# Side-chain changes in a nanobody against a phage head-tail connector protein

The target was a phage head-tail connector protein from Bacillales.

Target sequence: MISNEILEDFKRRLRITHSSENEMITSLLEQSYADIQYKCGHFNLDENIRGKELVLERTRYLYHDAIEYFEERFVNQIHSLGIELSVNGSDDNDTSQLQT

Starting nanobody, numbered sequentially along the chain: QLQLVESGGGLVQAGGSMRLSCAASGFISIREMGWHRQAPGKQRELVAKINSRGTYYDDSVKGRFTISRDNTKNTVYLQMNSLKVEDTAVYYCAAIDLSGGEVYPYWGQGTQVTVSS

The predicted pose of the binder on its target:
């Protein structure tokens, strides 16, 4: 889930001080979190620095209508996160009910 | 080379109007243009921006300011009406450019807008 802390961190990076885009930005952050987890595996935004950074950067590219360039630019960071999550065996217990 | 050239700032009475212009040259693929402002002792803050999704405004300027863009000249304008003393700031043109697969912000030198009561 996207916390207010993560929303405000994103806004600070872009110098956004108003709230008129908060709902849209939260939606972009949620989309980015889902996509990074799809590519790399499940993680908690509050506990994974590489995952958080990728989510924030993906959202920055999406916010600026440049999403088609994100994967190529961040391919190494995406790969590293995928390795980190697979090495740690970080399928959390929540997925034992659903699937792998 | 890469340039954002601002014009139109100055002194204006409260209730008055002013139009800022910013011409961009040398950019490859501009994704967004806009205006930020920095009042004394404060952080630089977004005022208005325009991109492929439309226009966006800080709440404090909605209904008073209008941003527009002439894509044939890569020029963005800020029409400021019903100006208030609290609008006093240095206004910076900003452009978000996509170059070499990197999203990168560029800034103009800034133009002073002073609103006197």
């Amino acid at each position: 889930m996207i916390s207010n802390e993560i929303l405000e961190d994103f806004k600070r990076r872009l110098r956004i001080t108003h709230s008129s885009e908060n709902e849209m930005i939260t939606s972009l952050l949620e989309q980015s979190y889902a996509d990074i987890q799809y590519k790399c595996g499940h993680f908690n935004l509050d506990e994974n620095i590489r995952g958080k950074e990728l989510v924030l950067e993906r959202t920055r590219y999406l916010y600026h209508d440049a999403i088609e360039y994100f994967e190529e630019r961040f391919v190494n960071q995406i790969h590293s996160l995928g390795i980190e999550l697979s090495v740690n065996g970080s399928d959390d217990n929540d997925t034992s009910q659903l699937q792998t | 080379q890469l340039q954002l050239v601002e014009s139109g700032g100055g002194l204006v009475q409260a209730g008055g109007s002013m139009r800022l212009s910013c011409a961009a040259s040398g950019f490859i693929s501009i994704r967004e243009m806009g205006w930020h402002r920095q009042a004394p002792g404060k952080q630089r803050e977004l005022v208005a921006k325009i991109n492929s999704r439309g226009t966006y405004y800080d709440d404090s300027v909605k209904g008073r300011f209008t941003i527009s863009r002439d894509n044939t000249k890569n020029t963005v304008y800020l029409q400021m009406n019903s100006l208030k003393v609290e609008d006093t700031a240095v206004y910076y043109c900003a452009a978000i450019d996509l170059s070499g697969g990197e999203v990168y912000p560029y800034w103009g030198q800034g133009t002073q807008v002073t609103v006197s009561s």

All structures and outcomes here were predicted by computer, and none was measured in a laboratory.

1. The first design changed Val103→Leu in the binder's CDR3, and predicted affinity increased. Valine had rested against the target's Tyr61 and His64, with backbone hydrogen bonds to Arg60 and Tyr61. Leucine gave up those bonds but packed against all three residues, while binder Arg31 also came to lie against target His64. A somewhat longer aliphatic side chain probably filled this site more snugly. The change was kept.

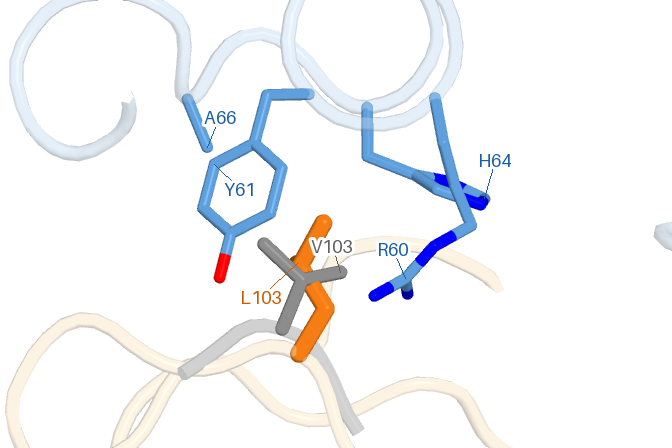
Val103→Leu, with the old side chain in gray, the new one in orange, and target Arg60, Tyr61, His64 and Ala66 in blue. Dashes in these pictures mark polar contacts in a single prediction; some don't hold up in repeat predictions, and the text doesn't count them.

2. With Leu103→Thr at the same position, predicted binding was much weaker than in the best design so far. Threonine hydrogen-bonded to target Arg60 through both backbone and side chain and still touched Arg60 and Tyr61, but it no longer reached His64. The new polar bonds apparently could not make up for leucine's nonpolar surface, and leucine stayed.

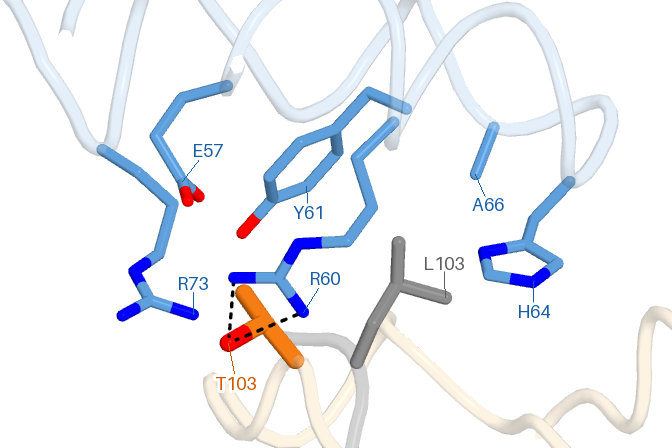
Leu103→Thr among target Glu57, Arg60, Tyr61, His64, Ala66 and Arg73.

3. In CDR2, Tyr56→Ser left the prediction essentially unchanged. Tyrosine had lain against the target's His18 and Glu21 and hydrogen-bonded to Glu21, whereas serine bonded to His18. Elsewhere, binder Leu46 met target Ile16 and binder Arg53 bonded to the backbone of target Leu62, but binder Arg31 left target His64. Gains and losses may have cancelled, and tyrosine was retained.

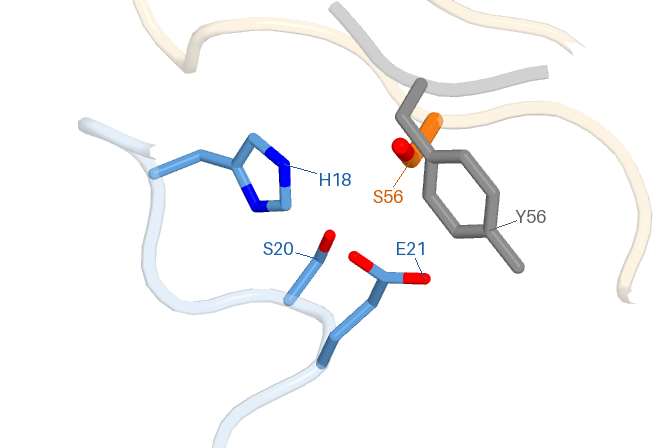
Tyr56→Ser beside target His18, Ser20 and Glu21.

4. The design carrying Glu102→Pro in CDR3 came out behind in the prediction. A salt bridge to target Arg73 gave way to a backbone hydrogen bond with target Arg60. Binder Tyr104 gained contact with Arg60, but binder Leu103 lost it, Leu98 parted from target Ala66, and Gly101 lost its backbone bond to target Tyr61. Besides removing a charge, the rigid proline may have reshaped the loop. The change was discarded.

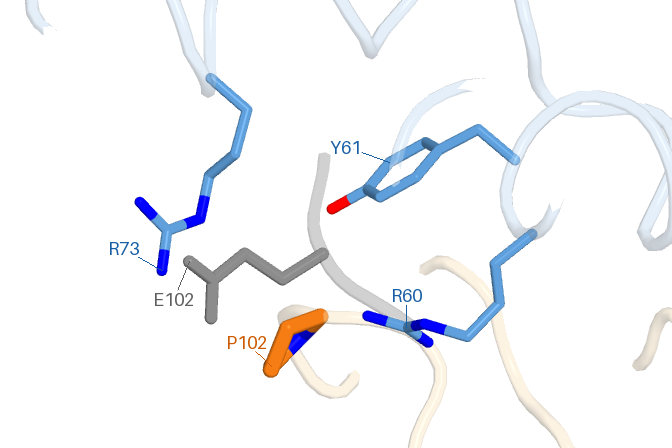
Glu102→Pro with target Arg60, Tyr61 and Arg73.

5. After Arg53→Ile in CDR2, the modelled interface deteriorated sharply. Arginine had formed a salt bridge with target Glu21, lain along Met24 and Tyr63, and hydrogen-bonded to the Tyr63 backbone. Isoleucine made no lasting contact with the target. The site seemed to suit arginine's combination of a long stem for packing and a charged tip for polar bonds, so arginine remained.

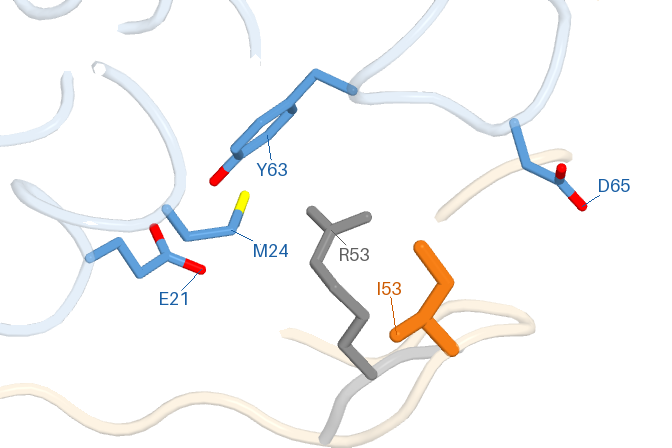
Arg53→Ile with target Glu21, Met24, Tyr63 and Asp65.

6. The next design, Ile96→Phe in CDR3, greatly underperformed in silico. Isoleucine had sat against target His64. With phenylalanine, the binder could not be placed on the target with confidence, so its new contacts were unknown. The aromatic ring may have been too bulky for the space beside His64. Isoleucine was kept.

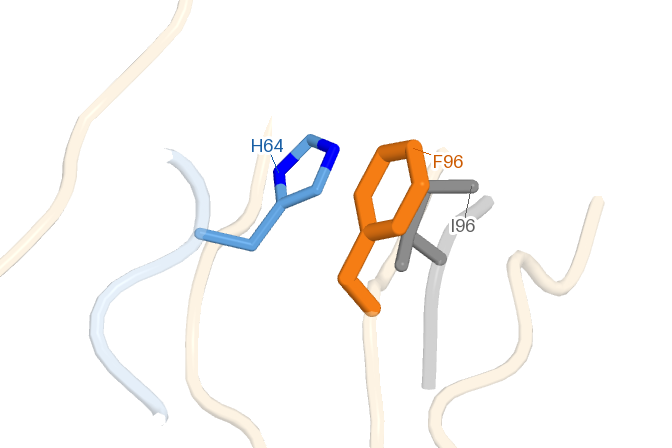
Ile96→Phe next to target His64.

7. Leu103→Asn in CDR3 lowered predicted affinity steeply. Leucine had packed against the target's Arg60, Tyr61 and His64, but the asparagine design yielded no reliable binding arrangement. Because the two side chains are similar in size, the likely cause was the polar amide, which is costly to bury without suitable hydrogen-bond partners. The change was not carried forward.

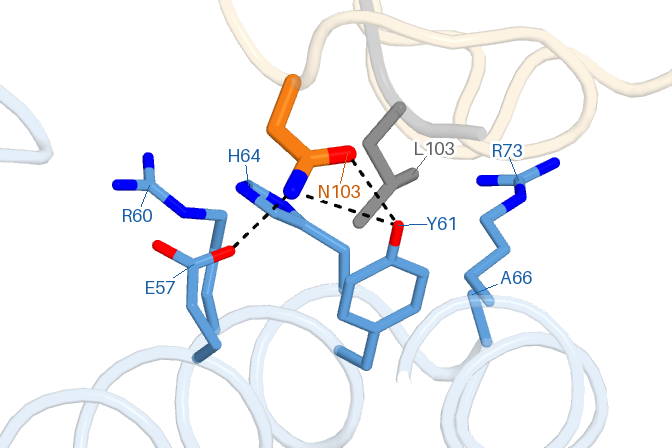
Leu103→Asn amid target Glu57, Arg60, Tyr61, His64, Ala66 and Arg73.

8. In CDR1, Arg31→Tyr put the design far behind in the prediction. Arginine had leaned on target His64 and hydrogen-bonded to the backbone of Asp65. The tyrosine complex was too uncertain for its contacts to be read. A stiff ring plausibly could not follow the path of the flexible arginine to that backbone, and arginine stayed in place.

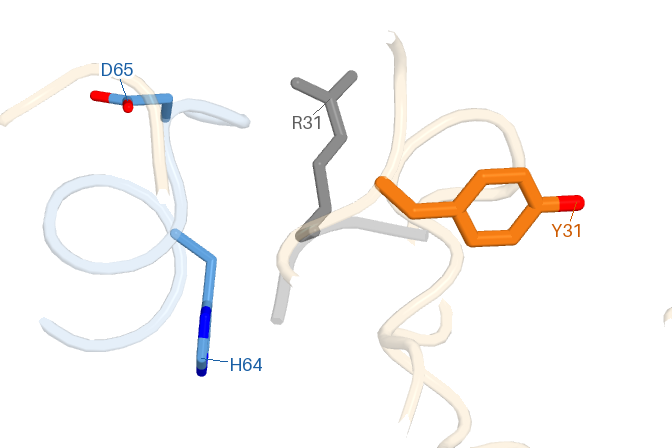
Arg31→Tyr near target His64 and Asp65.

9. With Gly100→Arg in CDR3, the design ran about level in silico with the best design so far. Neither residue touched the target consistently, which suggested that this position lay clear of the interface and had room for a large, charged side chain. Glycine was retained.

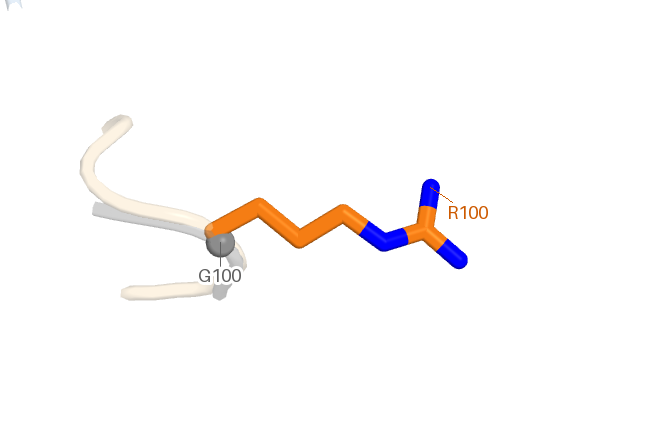
Gly100→Arg, with no target residue near enough to be drawn.

10. Arg53→Gly in CDR2 made predicted binding weaker. Glycine replaced none of arginine's interactions with the target's Glu21, Met24 and Tyr63, and their loss was the likely cause. The penalty was smaller than with isoleucine, a difference the contacts did not explain. Arginine was again kept.

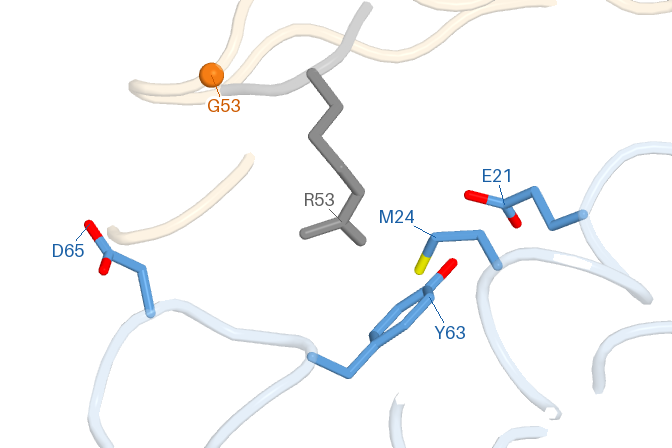
Arg53→Gly alongside target Glu21, Met24, Tyr63 and Asp65.

11. When CDR3 received Leu103→Trp, predicted affinity decreased greatly. In place of leucine's fit against target Arg60, Tyr61 and His64, there was no dependable model of the complex. Tryptophan is largely nonpolar, but its broad double ring was probably more than the site could hold. The change was dropped.

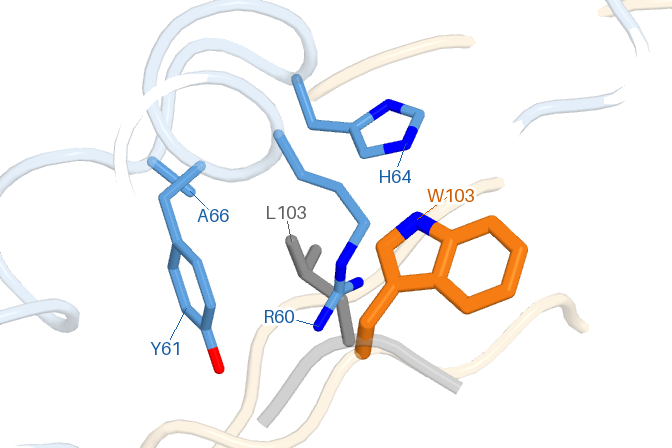
Leu103→Trp with target Arg60, Tyr61, His64 and Ala66.

12. The design with Glu32→Asn in CDR1 underperformed in silico by a wide margin. Glutamate had rested against target His64, and asparagine kept that contact while adding hydrogen bonds to the histidine's side chain and backbone. Binder Arg31 gained a salt bridge to target Glu68, and binder Ser52 and Arg53 gained hydrogen bonds to target Asp65 and Leu62, respectively. However, packing was lost between Arg31 and target His64 and between binder Trp107 and target Arg15. These shifts did not clearly account for so large a decline, but they showed that added hydrogen bonds need not improve a prediction. Glutamate remained.

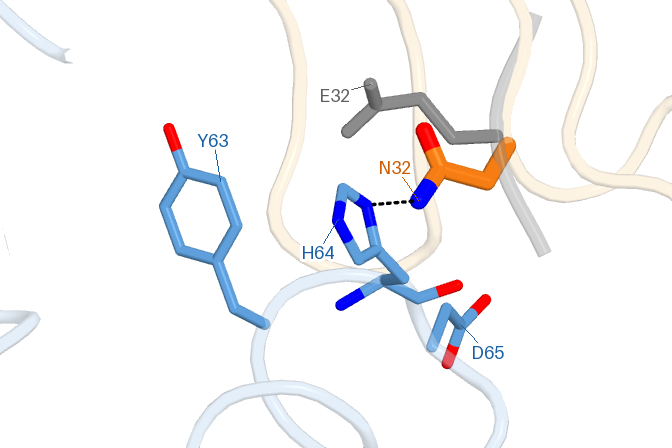
Glu32→Asn near target Tyr63, His64 and Asp65, with the old binder superimposed on the new pose.

13. With Gly101→Leu in CDR3, the modelled interface improved. Glycine had offered only a backbone hydrogen bond to target Tyr61. Leucine preserved it and laid its side chain against the target's helical residues Tyr69, Glu72 and Arg73. The tyrosine ring and the hydrocarbon stems of the charged residues probably provided a nonpolar surface that glycine had left uncovered. This became the best design so far, with leucine at both 101 and 103.

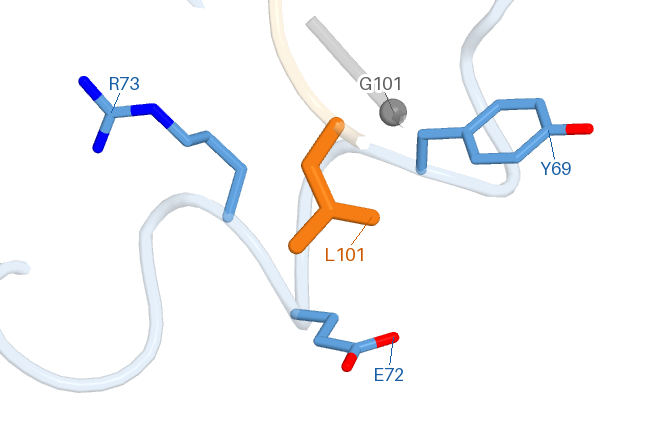
Gly101→Leu beside target Tyr69, Glu72 and Arg73.

14. Further along CDR3, Pro105→Asp brought the design out ahead in the prediction. Neither proline nor aspartate held a persistent contact with the target, and the only gain elsewhere was renewed packing of binder Arg53 against target Met24. The contacts therefore offered little explanation, although altered loop flexibility or charge may have acted indirectly. Asp105 was carried forward with both leucines.

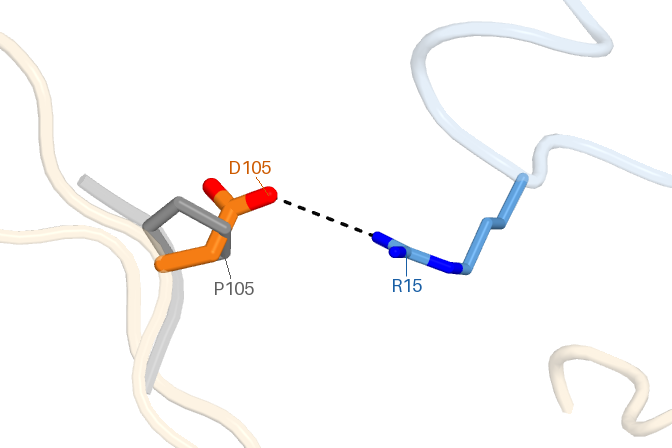
Pro105→Asp shown with target Arg15.

15. Leu101→Gly restored the original residue at this CDR3 position, now alongside Asp105, and predicted binding was weaker. The backbone hydrogen bond to target Tyr61 survived, but the packing against Tyr69, Glu72 and Arg73 disappeared. This supported the inference that the leucine side chain helped with either residue at binder position 105. Leu101 stayed.

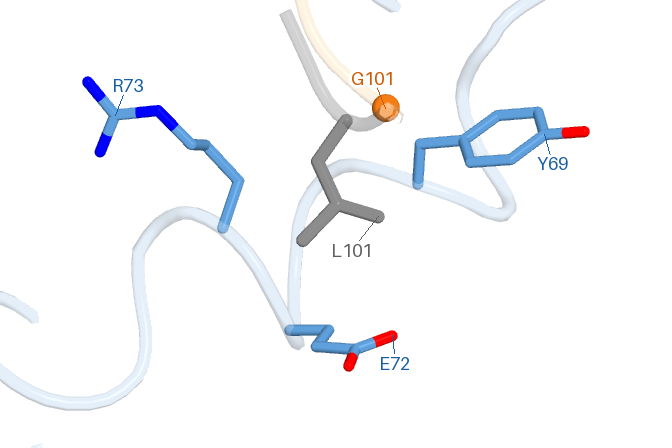
Leu101→Gly with target Tyr69, Glu72 and Arg73.

16. Following Leu103→Tyr in CDR3, the modelled interface deteriorated severely. In the best design so far, leucine touched the target's Arg60, Tyr61, His64 and Ala66, and tyrosine kept all but Ala66. Binder Leu98 also lost contact with Ala66, binder Arg53 lost its salt bridge to target Glu21, and binder Trp107 separated from target Arg15. The larger ring may have nudged the whole binder out of position. The change was rejected.

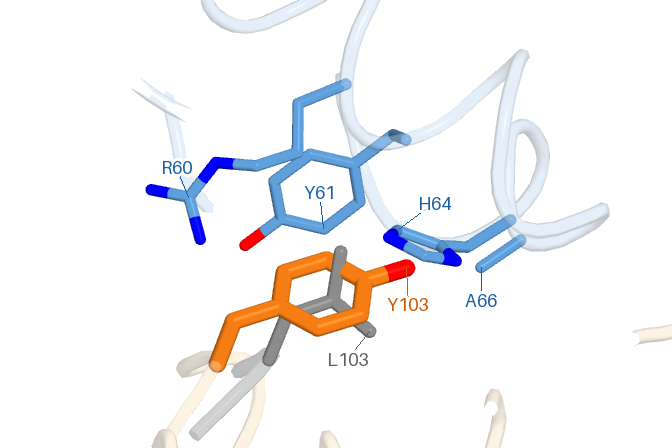
Leu103→Tyr among target Arg60, Tyr61, His64 and Ala66.

The best design overall was design 14, which combined Val103→Leu, Gly101→Leu and Pro105→Asp. It came out far ahead of the starting nanobody in the prediction, and its interface was modelled with confidence.

Final sequence: QLQLVESGGGLVQAGGSMRLSCAASGFISIREMGWHRQAPGKQRELVAKINSRGTYYDDSVKGRFTISRDNTKNTVYLQMNSLKVEDTAVYYCAAIDLSGLELYDYWGQGTQVTVSS

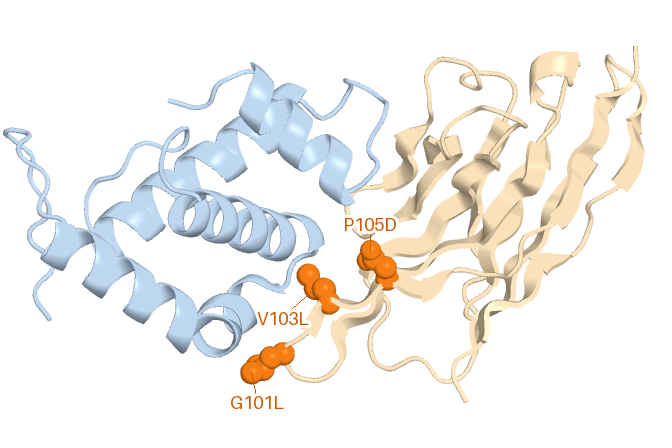
The whole final complex, with the target in pale blue, the binder in pale orange, and side chains that differ from the start as orange spheres.

The predictions favored a binder whose CDR3 set medium-sized aliphatic side chains against the target's helical surface: Leu103 against Arg60, Tyr61, His64 and Ala66, Leu101 against Tyr69, Glu72 and Arg73, and Ile96 against His64. Binder Leu98 added packing on target Ala66 and Tyr69, though it was never varied. Around this core, the predictions preferred long, charged binder residues, with Arg53 reaching target Glu21, Met24 and Tyr63, Glu102 paired with target Arg73, and Arg31 and Glu32 resting on target His64. Aspartate was preferred to proline at binder position 105 despite having no steady partner, while Ser56 and Arg100 were tolerated without benefit.

The binder changes to avoid, by the same predictions, were small, polar or aromatic residues at 103, the aromatic replacements at 31 and 96, glycine at 101, and the exchange of the charged residues at 32, 53 and 102 for shorter, neutral ones.